The target is a DUF4304 domain-containing protein from Bacteroidota, possibly a single domain of it.

Target sequence: MAKCDPITYEGVTRQIFEGLKQELEAKGFSVPGPSGIISGPFSIQVEYDWSEGNQTLYTRVVDKSFFVPCSQIHDQLSQALNKYIA

Starting minibinder: DRASRQLDAFMRYLFRLEAEEEEIPSEELLRGLDRLLRMLKRLRRHFKRILRRGEARGAEAYMLRFFVEWLGLYIESLKRFIAAKRAEHAAAQ

Modelled complex:
């Protein structure tokens, strides 16, 4: 079930996607390929689909703890992406 | 891992309890939320102790530092959620 509104990030090159994947895996999350479900500790699951050709990364939080606001998760994802875009 | 699964099971129990309530939080939910808050604080303190003692290295230490930071945010979010639920309960009494 969708828990938050989807966010699509633009300008996500292969280098940027690979950097995000490495960071999330270092934090204990699973990132299975270019699309799927990012899952890991703290009851977080994020549906994602990276299009290399369009350089877009579709994301949608599909599971989270009930007391955690969507903005907290979105801020963390955005911060992780910004490390590699800037 | 086993501690993480037990925490997840308790959170799922509280989620179901919260979802069954329409407008008035039960005393059972409020007590459970307070217990959850204490569990999160103890877990965060445990991870900080592991880091302080140097018992984690390299990739494990990096992951634990993230866990400590994330748990801090979780604790603050839960505190706000509990305050809101207690206000709802008091207003309904």
């Amino acid at each position: 079930m969708a828990k938050c509104d989807p966010i699509t990030y633009e300008g996500v090159t292969r280098q940027i996607f690979e950097g995000l994947k490495q960071e999330l895996e270092a934090k204990g999350f699973s990132v299975p390929g270019p699309s799927g479900i990012i899952s890991g500790p703290f009851s977080i699951q994020v549906e994602y689909d990276w299009s290399e050709g369009n350089q877009t990364l579709y994301t949608r939080v599909v599971d989270k703890s009930f007391f955690v606001p969507c903005s907290q998760i979105h801020d963390q994802l955005s911060q992780a992406l910004n490390k590699y875009i800037a | 891992d086993r501690a993480s699964r037990q925490l997840d099971a308790f959170m799922r129990y509280l989620f179901r309890l919260e979802a069954e309530e329409e407008e008035i939080p039960s005393e059972e939910l409020l007590r459970g939320l307070d217990r959850l808050l204490r569990m999160l604080k103890r877990l965060r303190r445990h991870f900080k102790r592991i880091l302080r003692r140097g018992e984690a290295r390299g990739a494990e230490a990096y992951m634990l530092r993230f866990f400590v930071e994330w748990l801090g945010l979780y604790i603050e979010s839960l505190k706000r959620f509990i305050a809101a639920k207690r206000a709802e309960h008091a207003a309904a009494q």

All structures here, and all verdicts on whether a swap strengthens, weakens or preserves binding, come from computation rather than measurement.

The first mutant makes the swap M63Y in helix 3 of the binder, where methionine rests against target K27. It is predicted to diminish binding, so the starting design remains the reference, the best so far. Tyrosine still meets K27, and binder M11 gains contact with target F42. These contacts do not explain the loss, though a rigid ring may fit less easily here than a flexible chain.

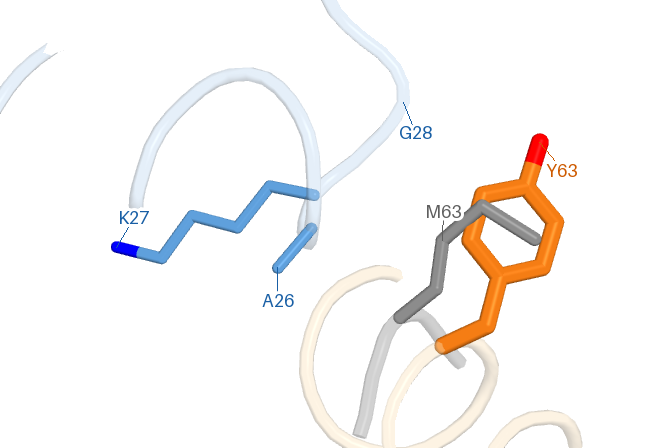
M63Y beside target A26, K27 and G28, with the old side chain in gray, the new one in orange and target residues in blue. Here and below, any dashes link polar atoms that lie close in one sampled model; the text follows the consensus of the predictions, so the two can differ.

L73S replaces a helix 3 leucine that only grazes target Q72 and Q76. Predicted binding falls sharply, and leucine stays. The mutant cannot be placed reliably on the target. With so little direct contact to lose, the likelier cause is that a small polar serine weakens the helix or its packing within the binder.

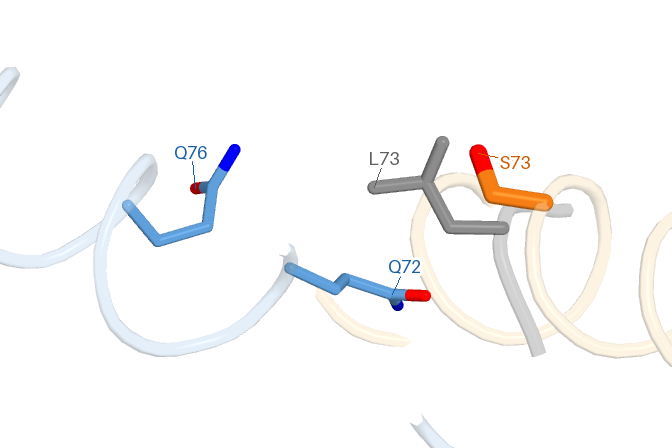
L73S laid onto the reference pose, with target Q72 and Q76.

Binder W70, also in helix 3, lies against target F42, I44, I73 and Q76. The swap W70S is predicted to diminish binding greatly and is dropped. No dependable bound arrangement emerges, plausibly because serine is too short to reach the surface that tryptophan covers.

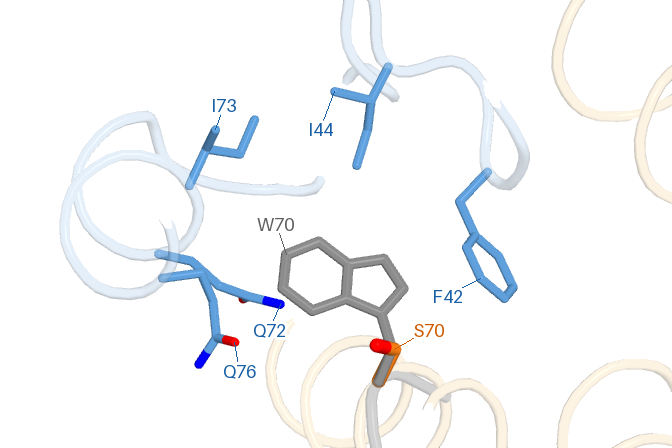
W70S overlaid on the reference pose, with target F42, I44, Q72, I73 and Q76.

W70Q exchanges the same tryptophan, with its largely nonpolar contacts, for glutamine. This swap is predicted to boost binding, and the mutant becomes the reference. Q70 keeps contact with target F42 and hydrogen-bonds to target Q76, while binder Y74 loses its hydrogen bond to target S65. Glutamine probably supplies both the reach that serine lacks and an amide suited to the polar edge of this patch.

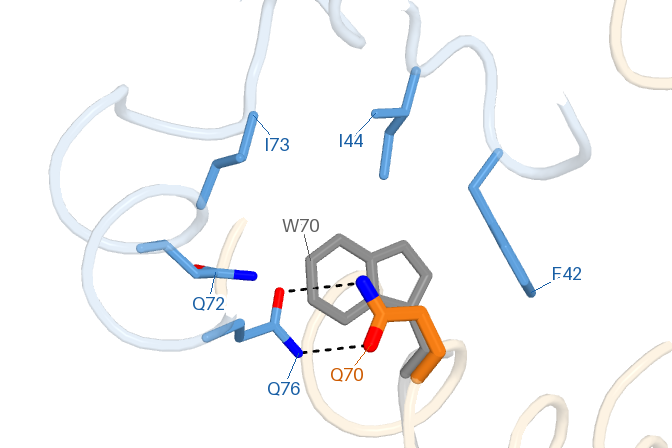
W70Q among target F42, I44, Q72, I73 and Q76.

In helix 2, L36Q puts glutamine in place of a leucine that contacts target F67. The model predicts a large loss of binding, so the reference keeps L36. The mutant has no well-defined position on the target. An amide is likely a poor partner for the phenyl ring, and it may also disturb the packing between the binder's helices.

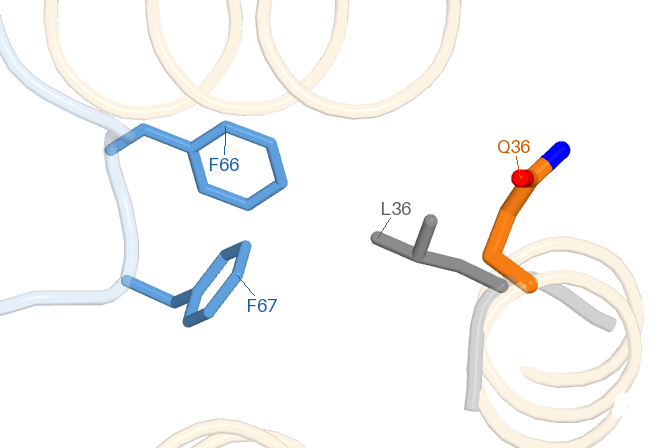
L36Q placed on the reference pose, near target F66 and F67.

F15K changes a helix 1 phenylalanine that touches target M1 and F66 in the reference. A boost in binding is predicted, and the swap is carried forward. In this mutant the lysine has no consistent partner on the target, so its contacts do not account for the gain. A flexible, charged residue may simply suit the rim of the interface better than a bulky ring.

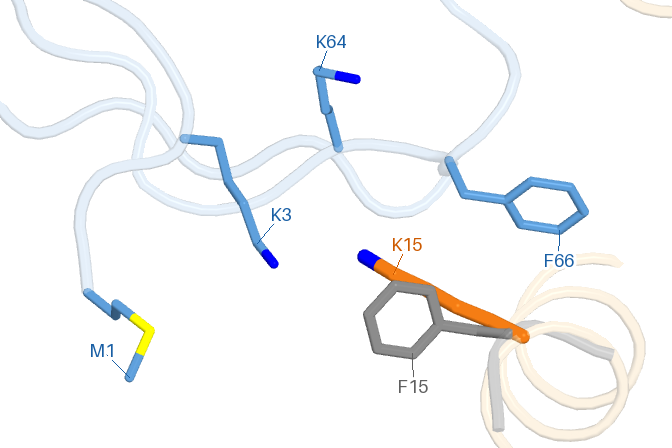
F15K with target M1, K3, K64 and F66.

The neighboring binder residue, L14, leans on target F66, and L14A trims it to a methyl group. The swap is predicted to boost binding and joins the reference. Alanine only brushes target F66 and F67. One reading is that the smaller side chain gives these rings room to settle against the binder while still favoring a helix.

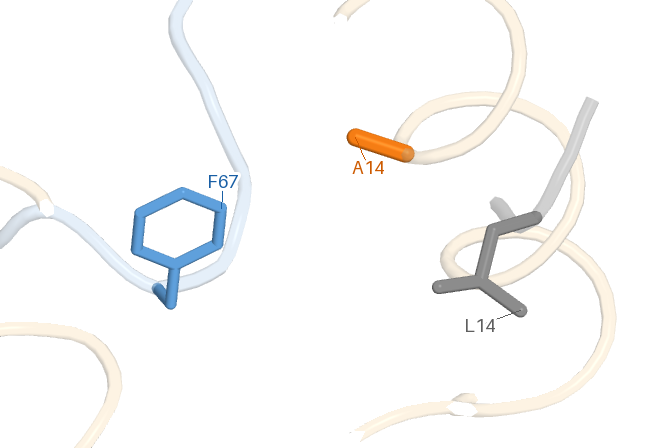
L14A near target F67, with the previous binder laid onto the new pose.

L73W brings a large aromatic ring to the helix 3 position where leucine skims target Q72 and Q76. Predicted binding is essentially unchanged, and the reference retains leucine. Tryptophan touches the same glutamines just as lightly. Taken with the serine result, this suggests that the position needs nonpolar bulk mainly to support the binder's own structure.

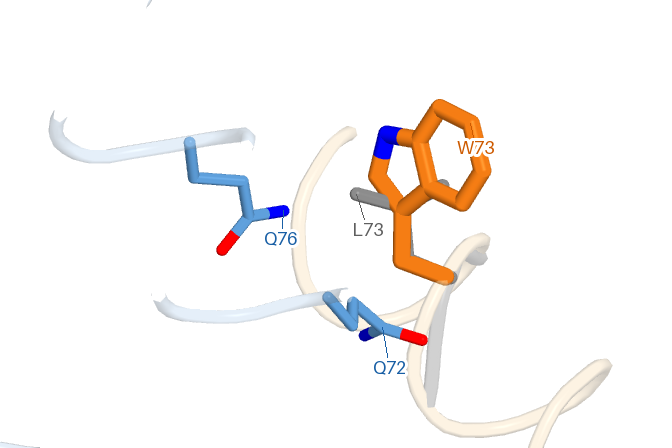
L73W alongside target Q72 and Q76.

Farther along helix 3, L78 sits against target F67. The swap L78P is expected to diminish binding severely and is set aside. Modelling yields no trustworthy complex. Proline lacks the backbone hydrogen that a helix relies on, so it probably distorts the segment that carries most of the interface.

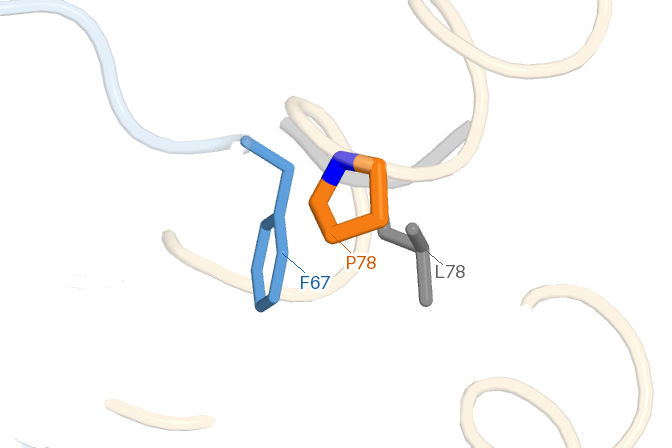
L78P superimposed on the reference pose, with target F67.

Q70F returns an aromatic ring to the position where binder glutamine touches target F42 and hydrogen-bonds to target Q76. The prediction is diminished binding, so Q70 stays. Phenylalanine contacts target F42, I44 and Q76 but cannot form the hydrogen bond. Elsewhere, binder F10 and L40 pick up target F67 and binder L36 picks up target F66, while binder F66 loses target F42. The added nonpolar contact apparently fails to make up for what is lost, which supports a role for the bond to Q76.

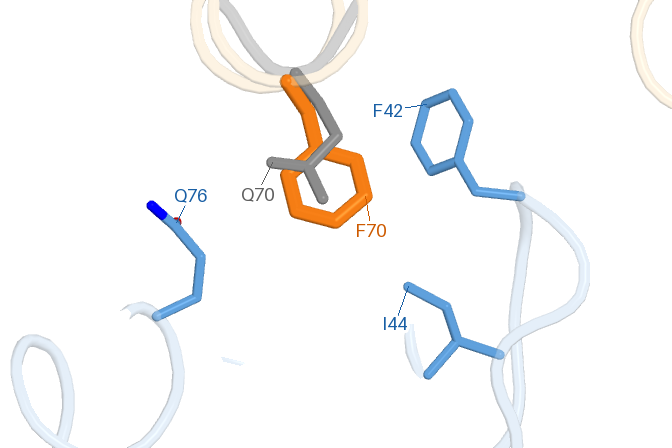
Q70F facing target F42, I44 and Q76.

Y62F removes the hydroxyl from a helix 3 tyrosine lying over target A26 and K27. Binding is predicted to hold steady, and the swap is not adopted. Phenylalanine covers the same residues, which suggests that the ring provides the contact and the hydroxyl adds little.

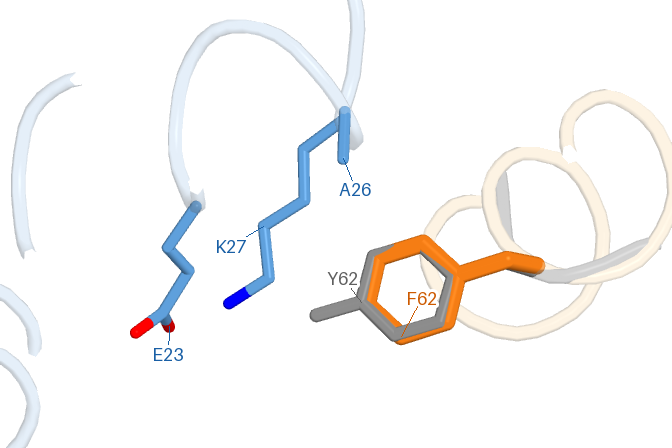
Y62F next to target E23, A26 and K27.

Binder Y74, in the middle of helix 3, nestles among target F42, F67 and V68 and hydrogen-bonds to the backbone of F42. With Y74W, predicted binding drops steeply, and tyrosine is retained. Tryptophan keeps those packing partners and adds target S65, but the backbone hydrogen bond disappears. The tyrosine hydroxyl likely anchors the helix here, although the larger ring may also fit awkwardly.

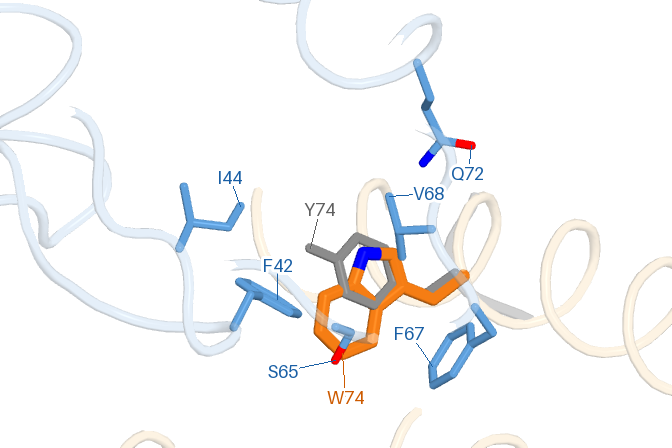
Y74W surrounded by target F42, I44, S65, F67, V68 and Q72.

F10V shrinks a helix 1 phenylalanine that has no lasting contact with the target. The swap is predicted to boost binding, making this mutant the reference. Valine has no regular target partner either, but binder E18 gains a hydrogen bond to the backbone of target F66. Binder L36 also gains contact with target F67, while binder L33 loses target F66. The benefit is probably indirect, with less bulk letting helices 1 and 2 adjust around this target loop.

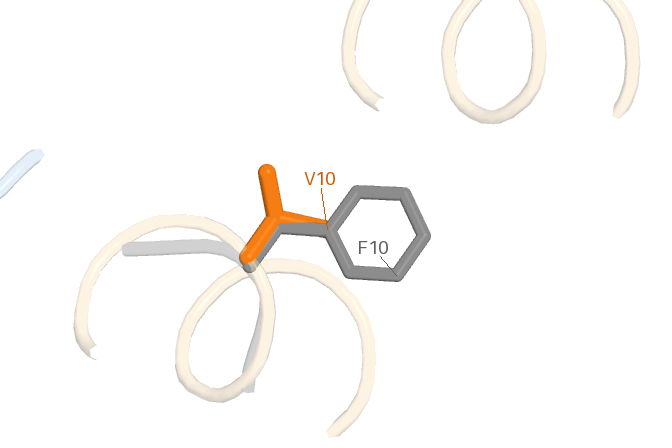
F10V, with no target residue close enough to be drawn.

M63R introduces a positive charge where the binder's methionine meets target K27. The computed outcome is about the same as the reference, which keeps methionine. Arginine also lies against K27, while binder F66 loses contact with target F42. Since tyrosine fares worse here, a long, flexible chain may matter more than charge.

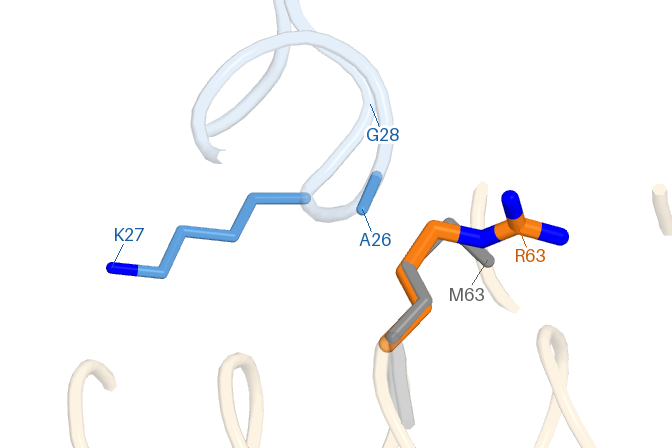
M63R beside target A26, K27 and G28.

In helix 1, E21V replaces a glutamate that rests on target F66 with a short, branched, nonpolar residue. No appreciable change in binding is predicted, and E21 remains. Valine keeps the contact and binder L33 regains target F66, but binder E18 loses its hydrogen bond to that residue's backbone. The gain and the loss may cancel.

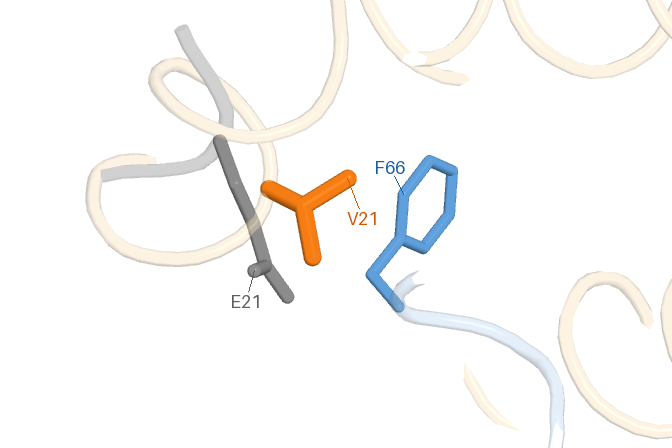
E21V against target F66.

The binder's own F67, in helix 3, contacts target P41 and F42. The swap F67M leaves predicted binding level and is not carried forward. Methionine holds on to F42 but no longer contacts P41, so nonpolar cover for F42 seems sufficient at this position.

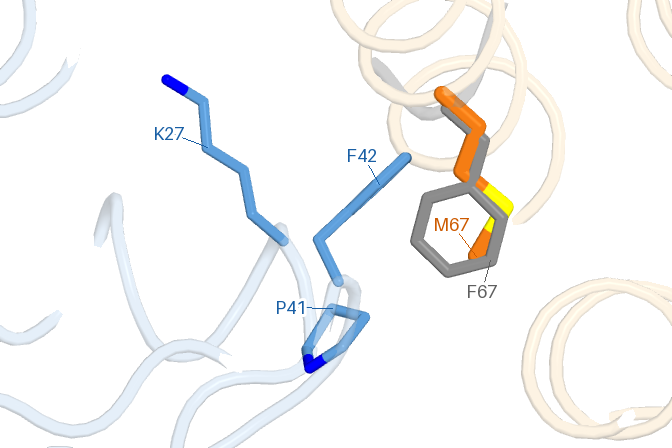
Binder F67M with target K27, P41 and F42.

L7E places an acidic residue early in helix 1, where leucine touches target F42. Binding is expected to stay much the same, and the reference keeps leucine. Glutamate contacts target P41 and F42 and makes a hydrogen bond to the F42 backbone. The cost of drawing a charged group out of water may offset those additions.

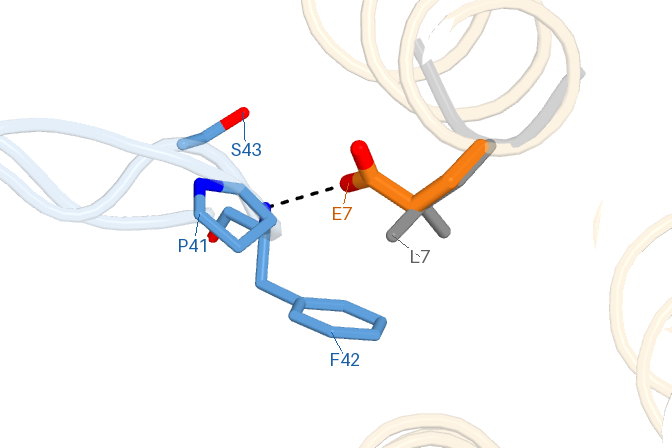
L7E near target P41, F42 and S43.

The best design overall carries F10V, A14 from L14A, K15 from F15K and Q70 from W70Q, and it is predicted to bind far better than the starting minibinder.

Final sequence: DRASRQLDAVMRYAKRLEAEEEEIPSEELLRGLDRLLRMLKRLRRHFKRILRRGEARGAEAYMLRFFVEQLGLYIESLKRFIAAKRAEHAAAQ

Its interface is modelled with confidence. In this complex, binder K15 forms a salt bridge with target D63, and binder E18 forms another with target K3. The K15 bridge is not evident when F15K first enters, so it cannot be assumed to explain that swap's benefit.

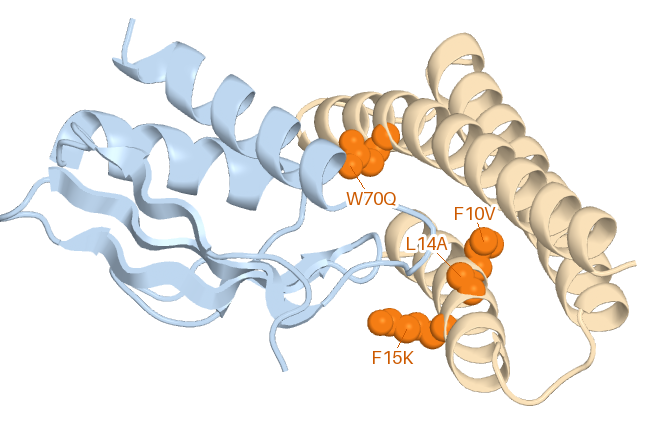
The whole final complex, with the target in pale blue, the binder in pale orange and the side chains that differ from the start as orange spheres.

The predictions favor a binder that fits around the target's loop phenylalanines, F42, F66 and F67, with helix 3 carrying most of the interface. On that helix they favor tyrosine at 74, bonded to the backbone of target F42, and glutamine at 70, reaching target Q76. Binder L7, M11, F66, F67 and L71 give target F42 a nonpolar surround, while binder L36, L78 and F81 do the same for target F67. Of these, binder M11, F66, L71 and F81 are never swapped, so their roles rest on modelled contacts alone.

On helix 1, the predictions prefer smaller side chains at 10 and 14 and lysine at 15, with E18 placed to bond to the backbone of target F66. Binder position 73 appears to need a sizable nonpolar residue despite its faint contact. There is latitude elsewhere in the binder, with no predicted gain: glutamate at 7, valine at 21, phenylalanine at 62, arginine at 63 and methionine at 67 are each tolerated singly.

The choices most strongly disfavored are serine at 70 or 73, glutamine at 36, proline at 78 and tryptophan at 74. Tyrosine at 63 and aromatic rings in place of Q70 also diminish predicted binding. Overall, the predictions favor intact helices and well-placed hydrogen bonds beside the nonpolar contacts over additional aromatic bulk.